# Mutating an antibody Fv against a 14-3-3 domain-containing protein

The target is a 14-3-3 domain-containing protein: MTQPRNSLVQKARLAEQAERYDDMAAAMKSVTELNEALSNEERNLLSVAYKNVVGARRSSWRVISSIEQKTSTDGNEKKIEMVRAYREKIEKELEAVCQDVLNLLDNFLIKNCSDTQHETGPSRLVLVCSKTSLMSMAMAFKPLGQLC

The starting Fv, numbered sequentially along each chain: VH: QVQLQQSDAELVKPGASVKISCKASGYTFTDDAFHWAKQKPEQGLEWIGYIDPKDGITKYNEKFKGKATLTADKSSSTAYMQLNSLTSEDSAVYFCKRFFPDHWGQGTTLTVSS VL: DIQMTQSPASLSVSVGETVTITCRASENIDDELAWYQQKQGKSPQLLVYAADDLADGVPSRFSGSGSGTQYSLKINSLQSEDFGSYYCQHEFYEPLTFGGGTRLEIK

Folding the sequences together gives this model.
């Protein structure tokens, strides 16, 4: 059962105020998947949501990577494995967010642009599934805010 | 005990190519990206690009496209940067680094001399 | 591309003084800014990441601050080992450009 468009947009606004950016991104992903052109506000909500989702994961990744380096010489094999597994979990979450943004761009955002003068290929702003690309994902969010 | 060991200094003629290596130890080679930077004498740092050794994906500063080629060899835990069509403007110290936590190679001095 | 304007280009100060180095981005970089120290003939070393987080092992006399387009590195009670060059770098989107650098010298 799908929510009405206006309810999804309002959910995204509430999620932003509550600093629940995963909920915000899910709501704006659902709005985008309705396959209608987004307003300027809706594009901004989408961009803010995914920026914050990525930012939180990047922060967590830095924390876990630092812990991993400190524990690599402890000899506690079980802790070392647990820390590495947790870092990899965060990396998989970031890869999934990257894929969400790419799918939204490729399947919805670019083709619903009403400006016929933008025949240049979409800027597949650099959602490369790697640690460095995940730290540089802000480029993807500029086209979202500027798209049509 | 993470170490990034770069290849020795190079003295080369204009028009040649050089391949600078960066061997990683003390962590799993495919767990982090390798960035490369250029520093000319008494000048600042320039970001060249990165490679993710897990899948070979690269990104380049547009200024260095065609000049630099980044590769990685998982079997030797070594990242490489090839510089082509060398001129005196390519004379610099070149660094590799992992993205995070912070570890830098010691630098490789390249001198391009007629 | 995001340009990073770093100032001052050089600074001559005495041990014990407090210094501030600034870095201005041509557009918002959302706190994705790092500060590096480079001593003569050595590789750079990370001091601060994410605008205000100290890297492991960095003395607390170093601090980063700022937001949006304006960022600063502050060194309280300068020590003799703090002399060298300082660079900011944004990590927002490619290219990950550096500032022009600040040479910190003993007066």
């Amino acid at each position: 059962m799908t929510q009405p468009r206006n309810s999804l947009v309002q959910k995204a606004r509430l999620a932003e105020q509550a600093e629940r950016y995963d909920d915000m991104a899910a709501a704006m992903k659902s709005v985008t998947e309705l396959n209608e052109a987004l307003s300027n506000e809706e594009r901004n909500l989408l961009s803010v949501a995914y920026k914050n989702v990525v930012g939180a994961r990047r922060s967590s990744w830095r924390v876990i990577s630092s812990i991993e380096q400190k524990t690599s010489t402890d000899g506690n094999e079980k802790k070392i494995e647990m820390v590495r597994a947790y870092r990899e979990k965060i990396e998989k979450e970031l890869e999934a967010v990257c894929q969400d943004v790419l799918n939204l761009l490729d399947n919805f955002l670019i083709k619903n642009c009403s400006d016929t003068q933008h025949e240049t290929g979409p800027s597949r702003l650099v959602l490369v599934c790697s640690k460095t690309s995940l730290m540089s994902m802000a480029m993807a969010f500029k086209p979202l805010g500027q798209l049509c | 005990q993470v170490q990034l060991q770069q290849s020795d200094a190079e003295l080369v003629k204009p028009g040649a190519s050089v391949k600078i290596s960066c061997k990683a130890s003390g962590y799993t080679f495919t767990d982090d990206a390798f960035h490369w930077a250029k520093q000319k004498p008494e000048q600042g740092l320039e970001w060249i690009g990165y490679i993710d050794p897990k899948d070979g994906i690269t990104k380049y500063n547009e200024k260095f496209k065609g000049k630099a080629t980044l590769t990685a060899d998982k079997s030797s835990s070594t990242a490489y940067m090839q510089l082509n069509s060398l001129t005196s403007e390519d004379s610099a110290v070149y660094f590799c680094k992992r993205f995070f936590p912070d570890h830098w190679g010691q630098g490789t001095t390249l001198t391009v001399s007629s | 591309d995001i340009q990073m304007t770093q100032s001052p280009a050089s600074l001559s100060v005495s041990v014990g003084e407090t210094v501030t180095i600034t870095c201005r981005a041509s557009e918002n970089i959302d706190d994705e800014l790092a500060w590096y120290q480079q001593k003569q003939g050595k590789s750079p070393q990370l001091l601060v990441y994410a605008a205000d987080d100290l890297a492991d092992g960095v003395p607390s006399r170093f601090s980063g601050s700022g937001s949006g387009t304006q960022y600063s590195l502050k060194i309280n009670s300068l020590q003799s080992e703090d002399f060298g060059s300082y660079y900011c770098q944004h990590e927002f989107y490619e290219p990950l450009t550096f500032g022009g650098g600040t040479r910190l010298e003993i007066k």

All structures and binding outcomes here are computed, and none has been tested by experiment.

## Glycine in place of H:Pro101, lysine in place of L:Glu32

These two mutations are likely a major setback. In the starting design, heavy-chain H:Pro101 rests against the target's Ser65 and Gln69, while light-chain L:Glu32 forms salt bridges with Arg58 and Arg62 (target residues carry no prefix).

The variant cannot be placed reliably on the target. Lysine probably repels the two arginines, although flexible glycine may also loosen CDR-H3. The starting design remains the parent sequence, the best so far and the basis for comparison.

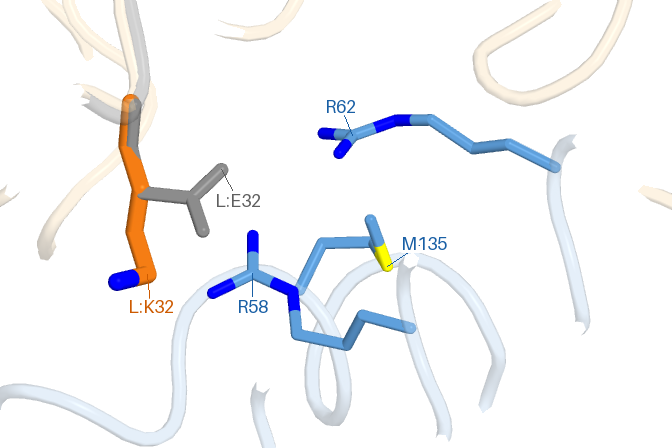
Lysine in place of L:Glu32, overlaid on the parent's pose near Arg58 and Arg62, with the old side chain gray, the new one orange and target residues blue. The close-ups each come from a single predicted structure, whose polar contacts are dashed; the description keeps to bonds found in a majority of the models.

## Glutamine in place of L:Asp30, serine in place of L:Glu94

The computed verdict on this pair is strongly detrimental. In the parent, L:Asp30 forms a salt bridge with Lys51, and L:Glu94 hydrogen-bonds to Ser136 and touches Met139. No dependable pose emerges for the variant. Removing two negative charges plausibly weakens attraction to this basic site, but their effects cannot be separated.

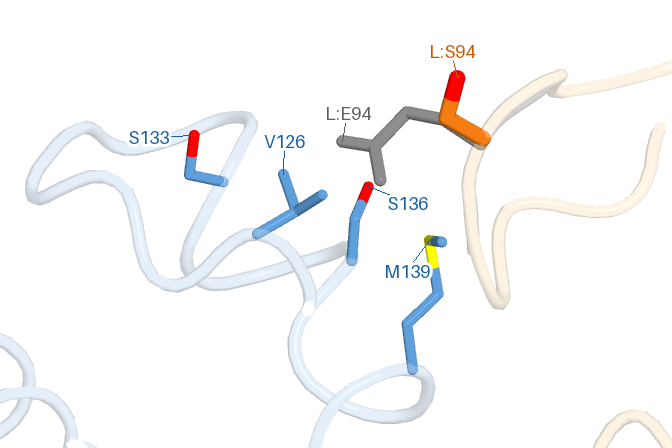
Serine in place of L:Glu94, overlaid on the parent's pose near Ser136 and Met139.

## Leucine in place of H:Tyr50, tyrosine in place of H:Phe99

The modelled interface after these mutations is plausibly more stable, and the variant becomes the parent sequence. H:Tyr99 keeps phenylalanine's packing against Trp61 and Met135 and adds a hydrogen bond to Arg62. H:Leu50 gives up contact with Thr132 and only grazes Met135 and Ser136.

The pose also shifts: H:Arg98 gains a hydrogen bond to Gln69 and L:Tyr93 meets Ala140, while H:Ile57 loses its packing with Val128, and L:Phe92 with Ala138. The new hydroxyl is an appealing explanation, but this variant does not isolate it.

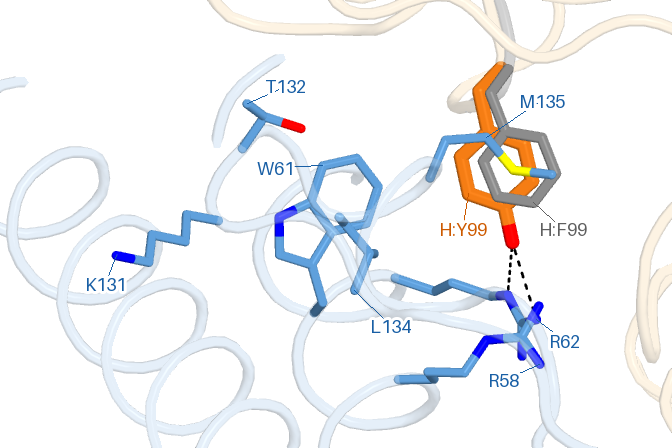
Tyrosine in place of H:Phe99, with Trp61, Arg62 and Met135.

## Asparagine in place of H:Asp55

With this asparagine, the predicted strength of binding persists. Packing against Thr132 gives way to a hydrogen bond with it, suggesting that acid and amide suit this uncharged partner equally. Like every tie, the variant is not carried forward.

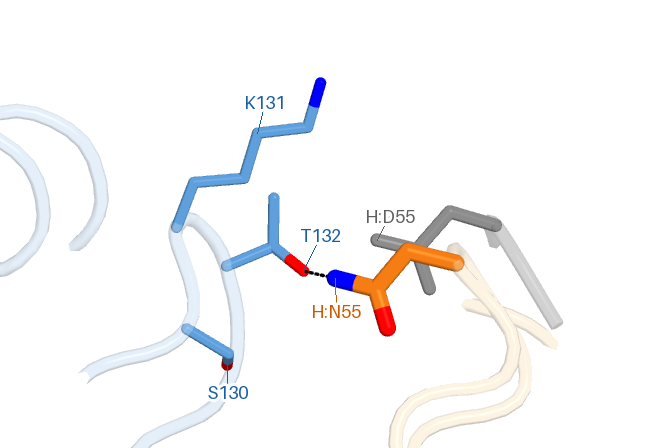
Asparagine in place of H:Asp55, beside Ser130, Lys131 and Thr132.

## Arginine in place of L:Phe92

Arginine here is likely a severe setback. The parent's phenylalanine lies against Ala140, whereas the variant has no trustworthy pose. A positive charge is probably unwelcome so near Lys51.

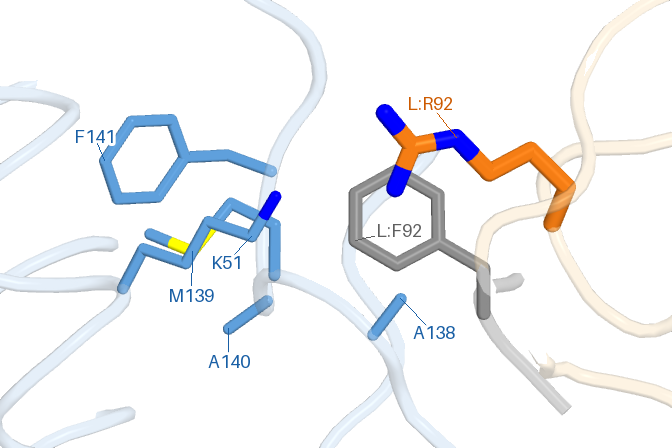
Arginine in place of L:Phe92, with Lys51, Ala138 and Ala140.

## Leucine in place of H:Arg98, isoleucine in place of L:Glu32

The prediction judges these two mutations highly detrimental. Their hydrocarbon side chains can reproduce neither H:Arg98's hydrogen bond to Gln69 nor L:Glu32's salt bridges to Arg58 and Arg62, and the binding arrangement becomes uncertain. A second large loss involving L:Glu32 suggests that its charge matters, though another mutation accompanies it each time.

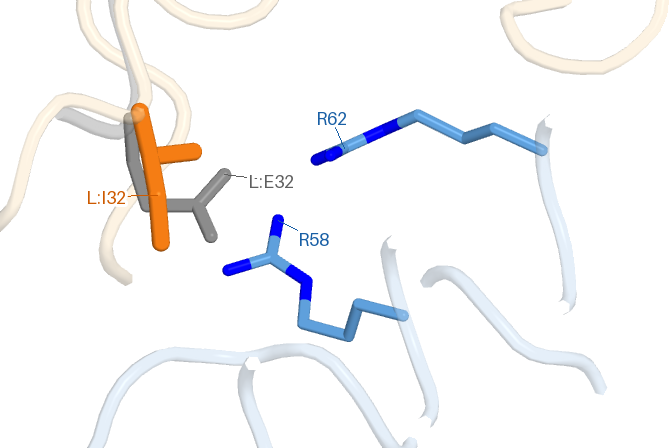
Isoleucine in place of L:Glu32, overlaid on the parent's pose near Arg58 and Arg62.

## Valine in place of L:Tyr93

With valine here, the modelled interface is plausibly as stable as before. Tyrosine contacts Ala140, while valine contacts Met139 in a shifted pose that returns H:Ile57 to Val128 and L:Phe92 to Ala138. These contacts may compensate for the missing ring.

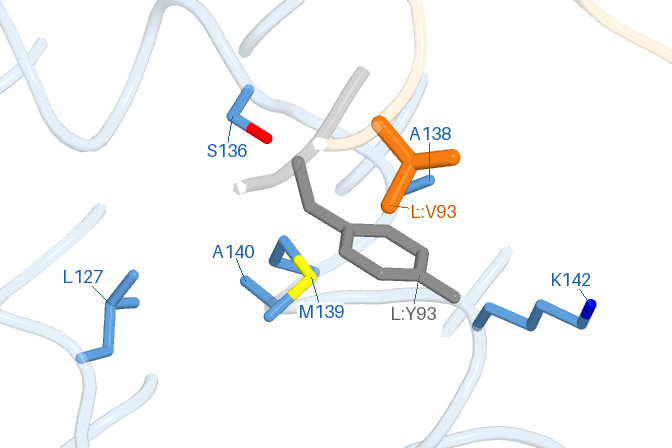
Valine in place of L:Tyr93, near Met139, Ala140 and Lys142.

## Glutamine in place of H:Ala33, methionine in place of L:Phe92

For this variant, the expected strength of binding holds steady. Glutamine hydrogen-bonds to Ser133, which alanine hardly reaches. Methionine loses the packing against Ala140 and merely brushes Lys51, Ala138 and Met139; L:Tyr93 also leaves Ala140. Gain and loss may cancel, or both may be small.

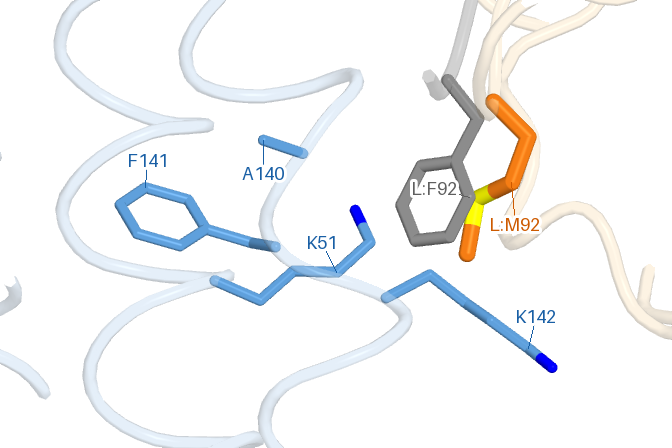
Methionine in place of L:Phe92, with Lys51 and Ala140.

## Tyrosine in place of H:Asp52, isoleucine in place of H:Lys59

This CDR-H2 pair is likely a wash. Tyrosine sits against Thr132 as aspartate does. Isoleucine packs against Val128 and Ser136, where lysine only skims Val128. Extra bulk and hydrophobic contact along this target loop seem to buy little.

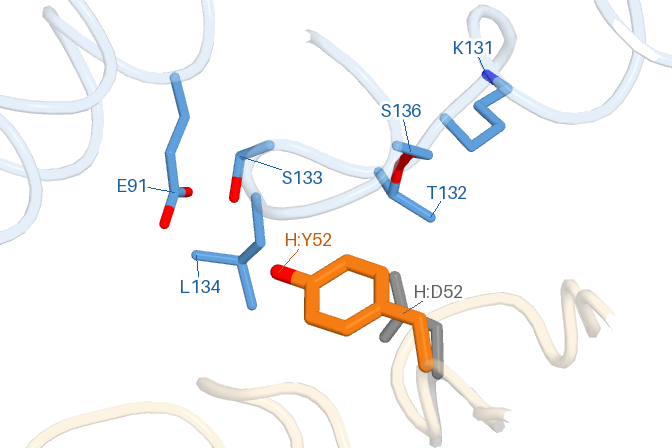
Tyrosine in place of H:Asp52, near Lys131, Thr132 and Ser133.

## Phenylalanine in place of H:Tyr99, proline in place of L:Glu94

The computed verdict on this combination is detrimental. Phenylalanine retains Trp61 and Met135 but loses the hydrogen bond to Arg62. Proline, like the parent's glutamate, makes only glancing contact around Met139.

As the pose moves, H:Ala33 meets Thr132, H:Asp52 hydrogen-bonds to Ser130 and L:Phe92 meets Ala138, while L:Tyr93 leaves Ala140. The missing hydroxyl, the missing charge or a stiffened CDR-L3 could each contribute to the decline.

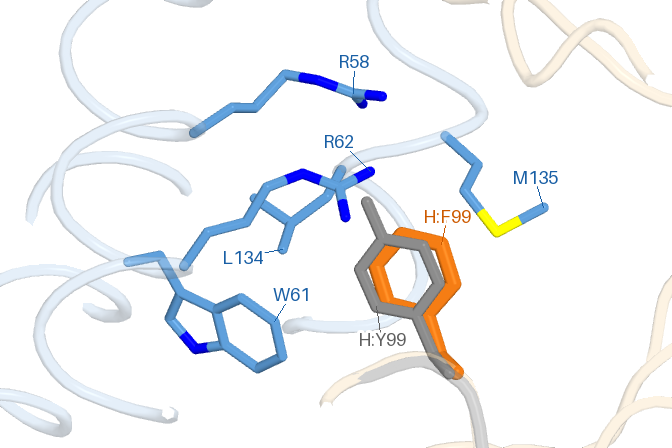
Phenylalanine in place of H:Tyr99, with Trp61, Arg62 and Met135.

## Tyrosine in place of H:Asp32

The modelled interface after this mutation is plausibly more stable, making this variant the new parent sequence. Aspartate scarcely reaches Trp61, whereas tyrosine packs against it and hydrogen-bonds to Glu68. Elsewhere, H:Lys59 settles against Val128 and H:His103 hydrogen-bonds to Gln69.

Tyrosine appears to suit both neighbours on this helix. It offers a ring to the tryptophan and replaces a negative charge near the glutamate with a hydrogen-bond donor.

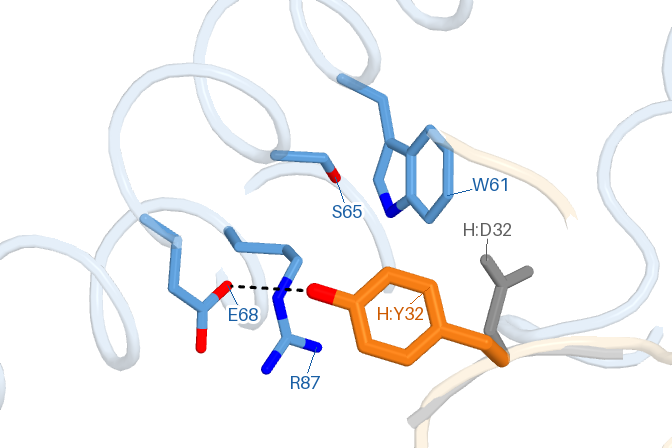
Tyrosine in place of H:Asp32, beside Trp61 and Glu68.

## Leucine in place of H:Ile57

For the leucine variant, predicted binding strength is essentially unchanged. Isoleucine lightly touches Val128 and Ser130, and leucine packs more closely against Ser130. Swapping these isomers probably matters little at such a loosely engaged position.

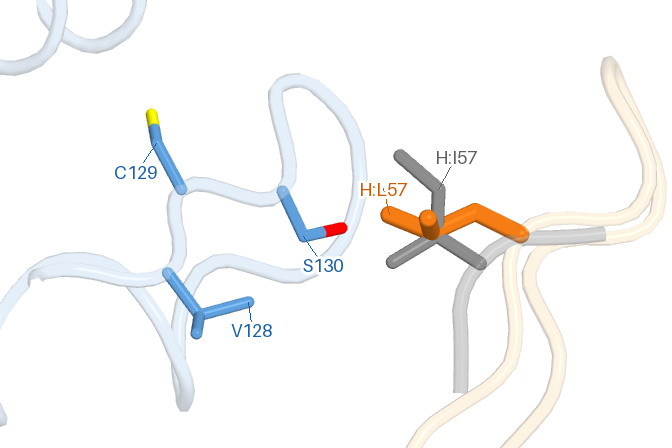
Leucine in place of H:Ile57, near Val128 and Ser130.

## Phenylalanine in place of L:Glu91

This mutation is likely a setback. Both side chains contact Met135, and the variant even adds a backbone hydrogen bond to Arg58, so the contacts do not explain the result. One possible cause is the loss of negative charge near Arg58 and Arg62.

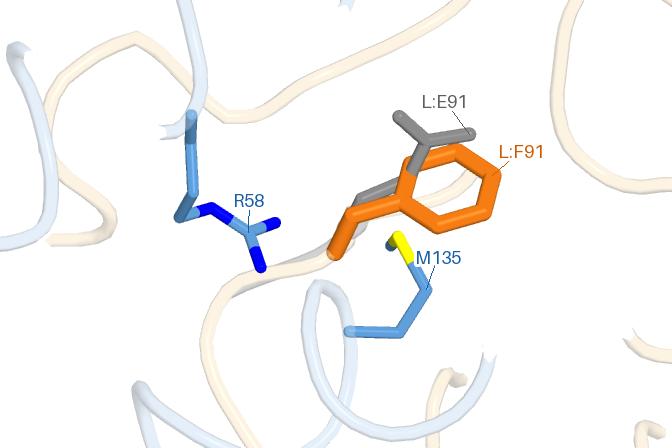
Phenylalanine in place of L:Glu91, with Arg58 and Met135.

## Threonine in place of H:Lys59

The prediction rates threonine here as inconsequential. Lysine leans on Val128, while the shorter threonine finds no lasting partner, and H:Asp52 loses its hydrogen bond and packing with Thr132. These loop contacts appear dispensable.

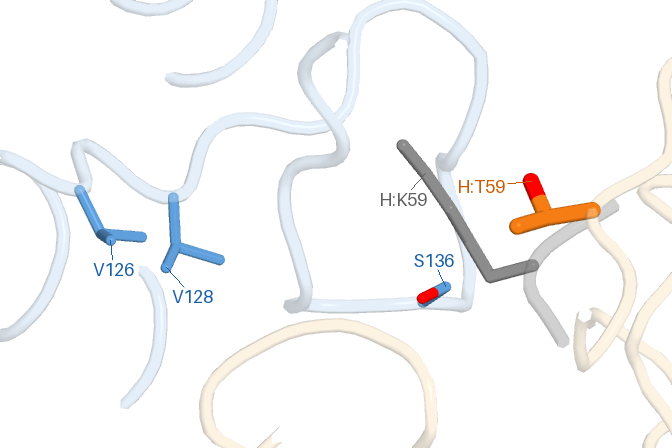
Threonine in place of H:Lys59, with Val126, Val128 and Ser136.

## Phenylalanine in place of H:Tyr99

After this mutation alone, the modelled interface is plausibly less stable. The ring still contacts Trp61 and Met135 and adds packing with Arg62 and Leu134, but the hydrogen bond to Arg62 disappears. Elsewhere, H:His35 meets Met135, L:Glu91 forms a salt bridge with Arg62, and H:Asp52 loses packing with Thr132.

Only a hydroxyl has been removed, so this variant isolates its value. Its hydrogen bond probably outweighs the contacts gained.

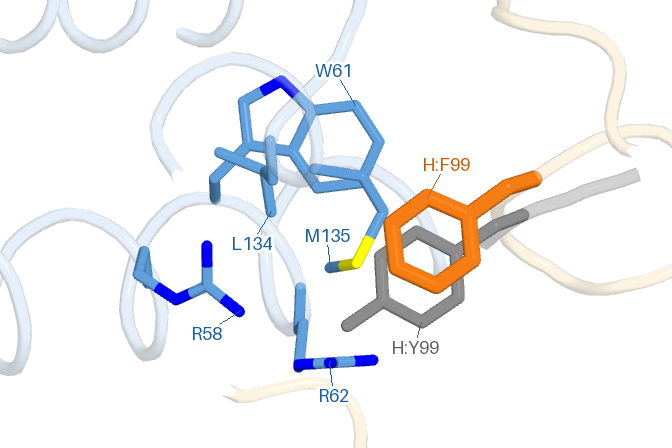
Phenylalanine in place of H:Tyr99, among Trp61, Arg62, Leu134 and Met135.

## Asparagine in place of H:Tyr32, tyrosine in place of H:Phe100

For this pair, the predicted strength of binding shrinks. Asparagine loses the hydrogen bond to Glu68 and most of the contact with Trp61. H:Tyr100 keeps the packing against Trp61 and Arg62 and adds a hydrogen bond to Ser66.

H:His103 loses its bond to Gln69, while H:Lys59 gains contact with Leu127, H:Tyr99 with Arg58, and L:Glu91 with Arg62. Losing H:Tyr32 is the likelier cause, given its earlier benefit, but H:Tyr100 is untested alone.

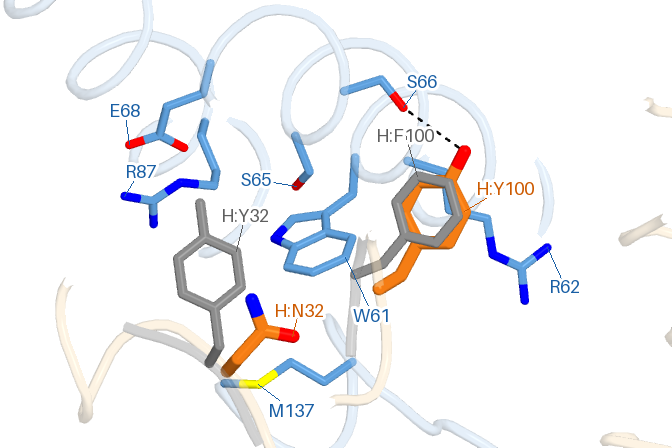
Asparagine in place of H:Tyr32 and tyrosine in place of H:Phe100, with Trp61, Arg62, Ser66 and Glu68.

## What the predictions favor

The best design carries tyrosine in place of H:Asp32, leucine in place of H:Tyr50 and tyrosine in place of H:Phe99. It is predicted to bind far better than the start, with moderate confidence in its interface.

Its sequence is: VH: QVQLQQSDAELVKPGASVKISCKASGYTFTDYAFHWAKQKPEQGLEWIGLIDPKDGITKYNEKFKGKATLTADKSSSTAYMQLNSLTSEDSAVYFCKRYFPDHWGQGTTLTVSS VL: DIQMTQSPASLSVSVGETVTITCRASENIDDELAWYQQKQGKSPQLLVYAADDLADGVPSRFSGSGSGTQYSLKINSLQSEDFGSYYCQHEFYEPLTFGGGTRLEIK

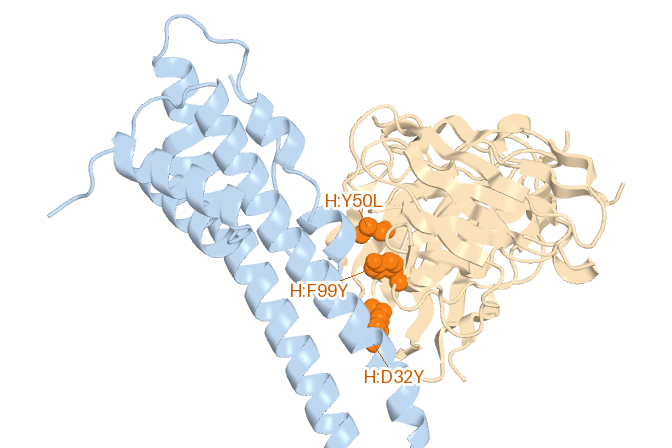
The final complex, with the target pale blue, the binder pale orange and the mutated side chains as orange spheres.

The predictions favor aromatic rings around the target's Trp61, supplied by H:Tyr32, H:Tyr99 and H:Phe100. The two tyrosines have the clearest support, each combining packing with a hydrogen bond, to Glu68 and Arg62 respectively. H:Leu50 may simply be a passenger.

They also favor an acidic light chain, with L:Glu32 facing Arg58 and Arg62, L:Glu91 nearby, and L:Asp30 facing Lys51. Of these, only L:Glu91 is tested alone. H:Arg98 and H:Pro101 at Gln69, and L:Glu94 at Ser136, seem worth keeping on the weaker evidence of paired mutations.

The CDR-H2 positions facing Val128 through Thr132 tolerate change without reward, as does L:Tyr93. The predictions argue against shrinking H:Tyr32, removing the hydroxyl of H:Tyr99, neutralizing the tested light-chain acids, or placing positive charge at L:32 or L:92.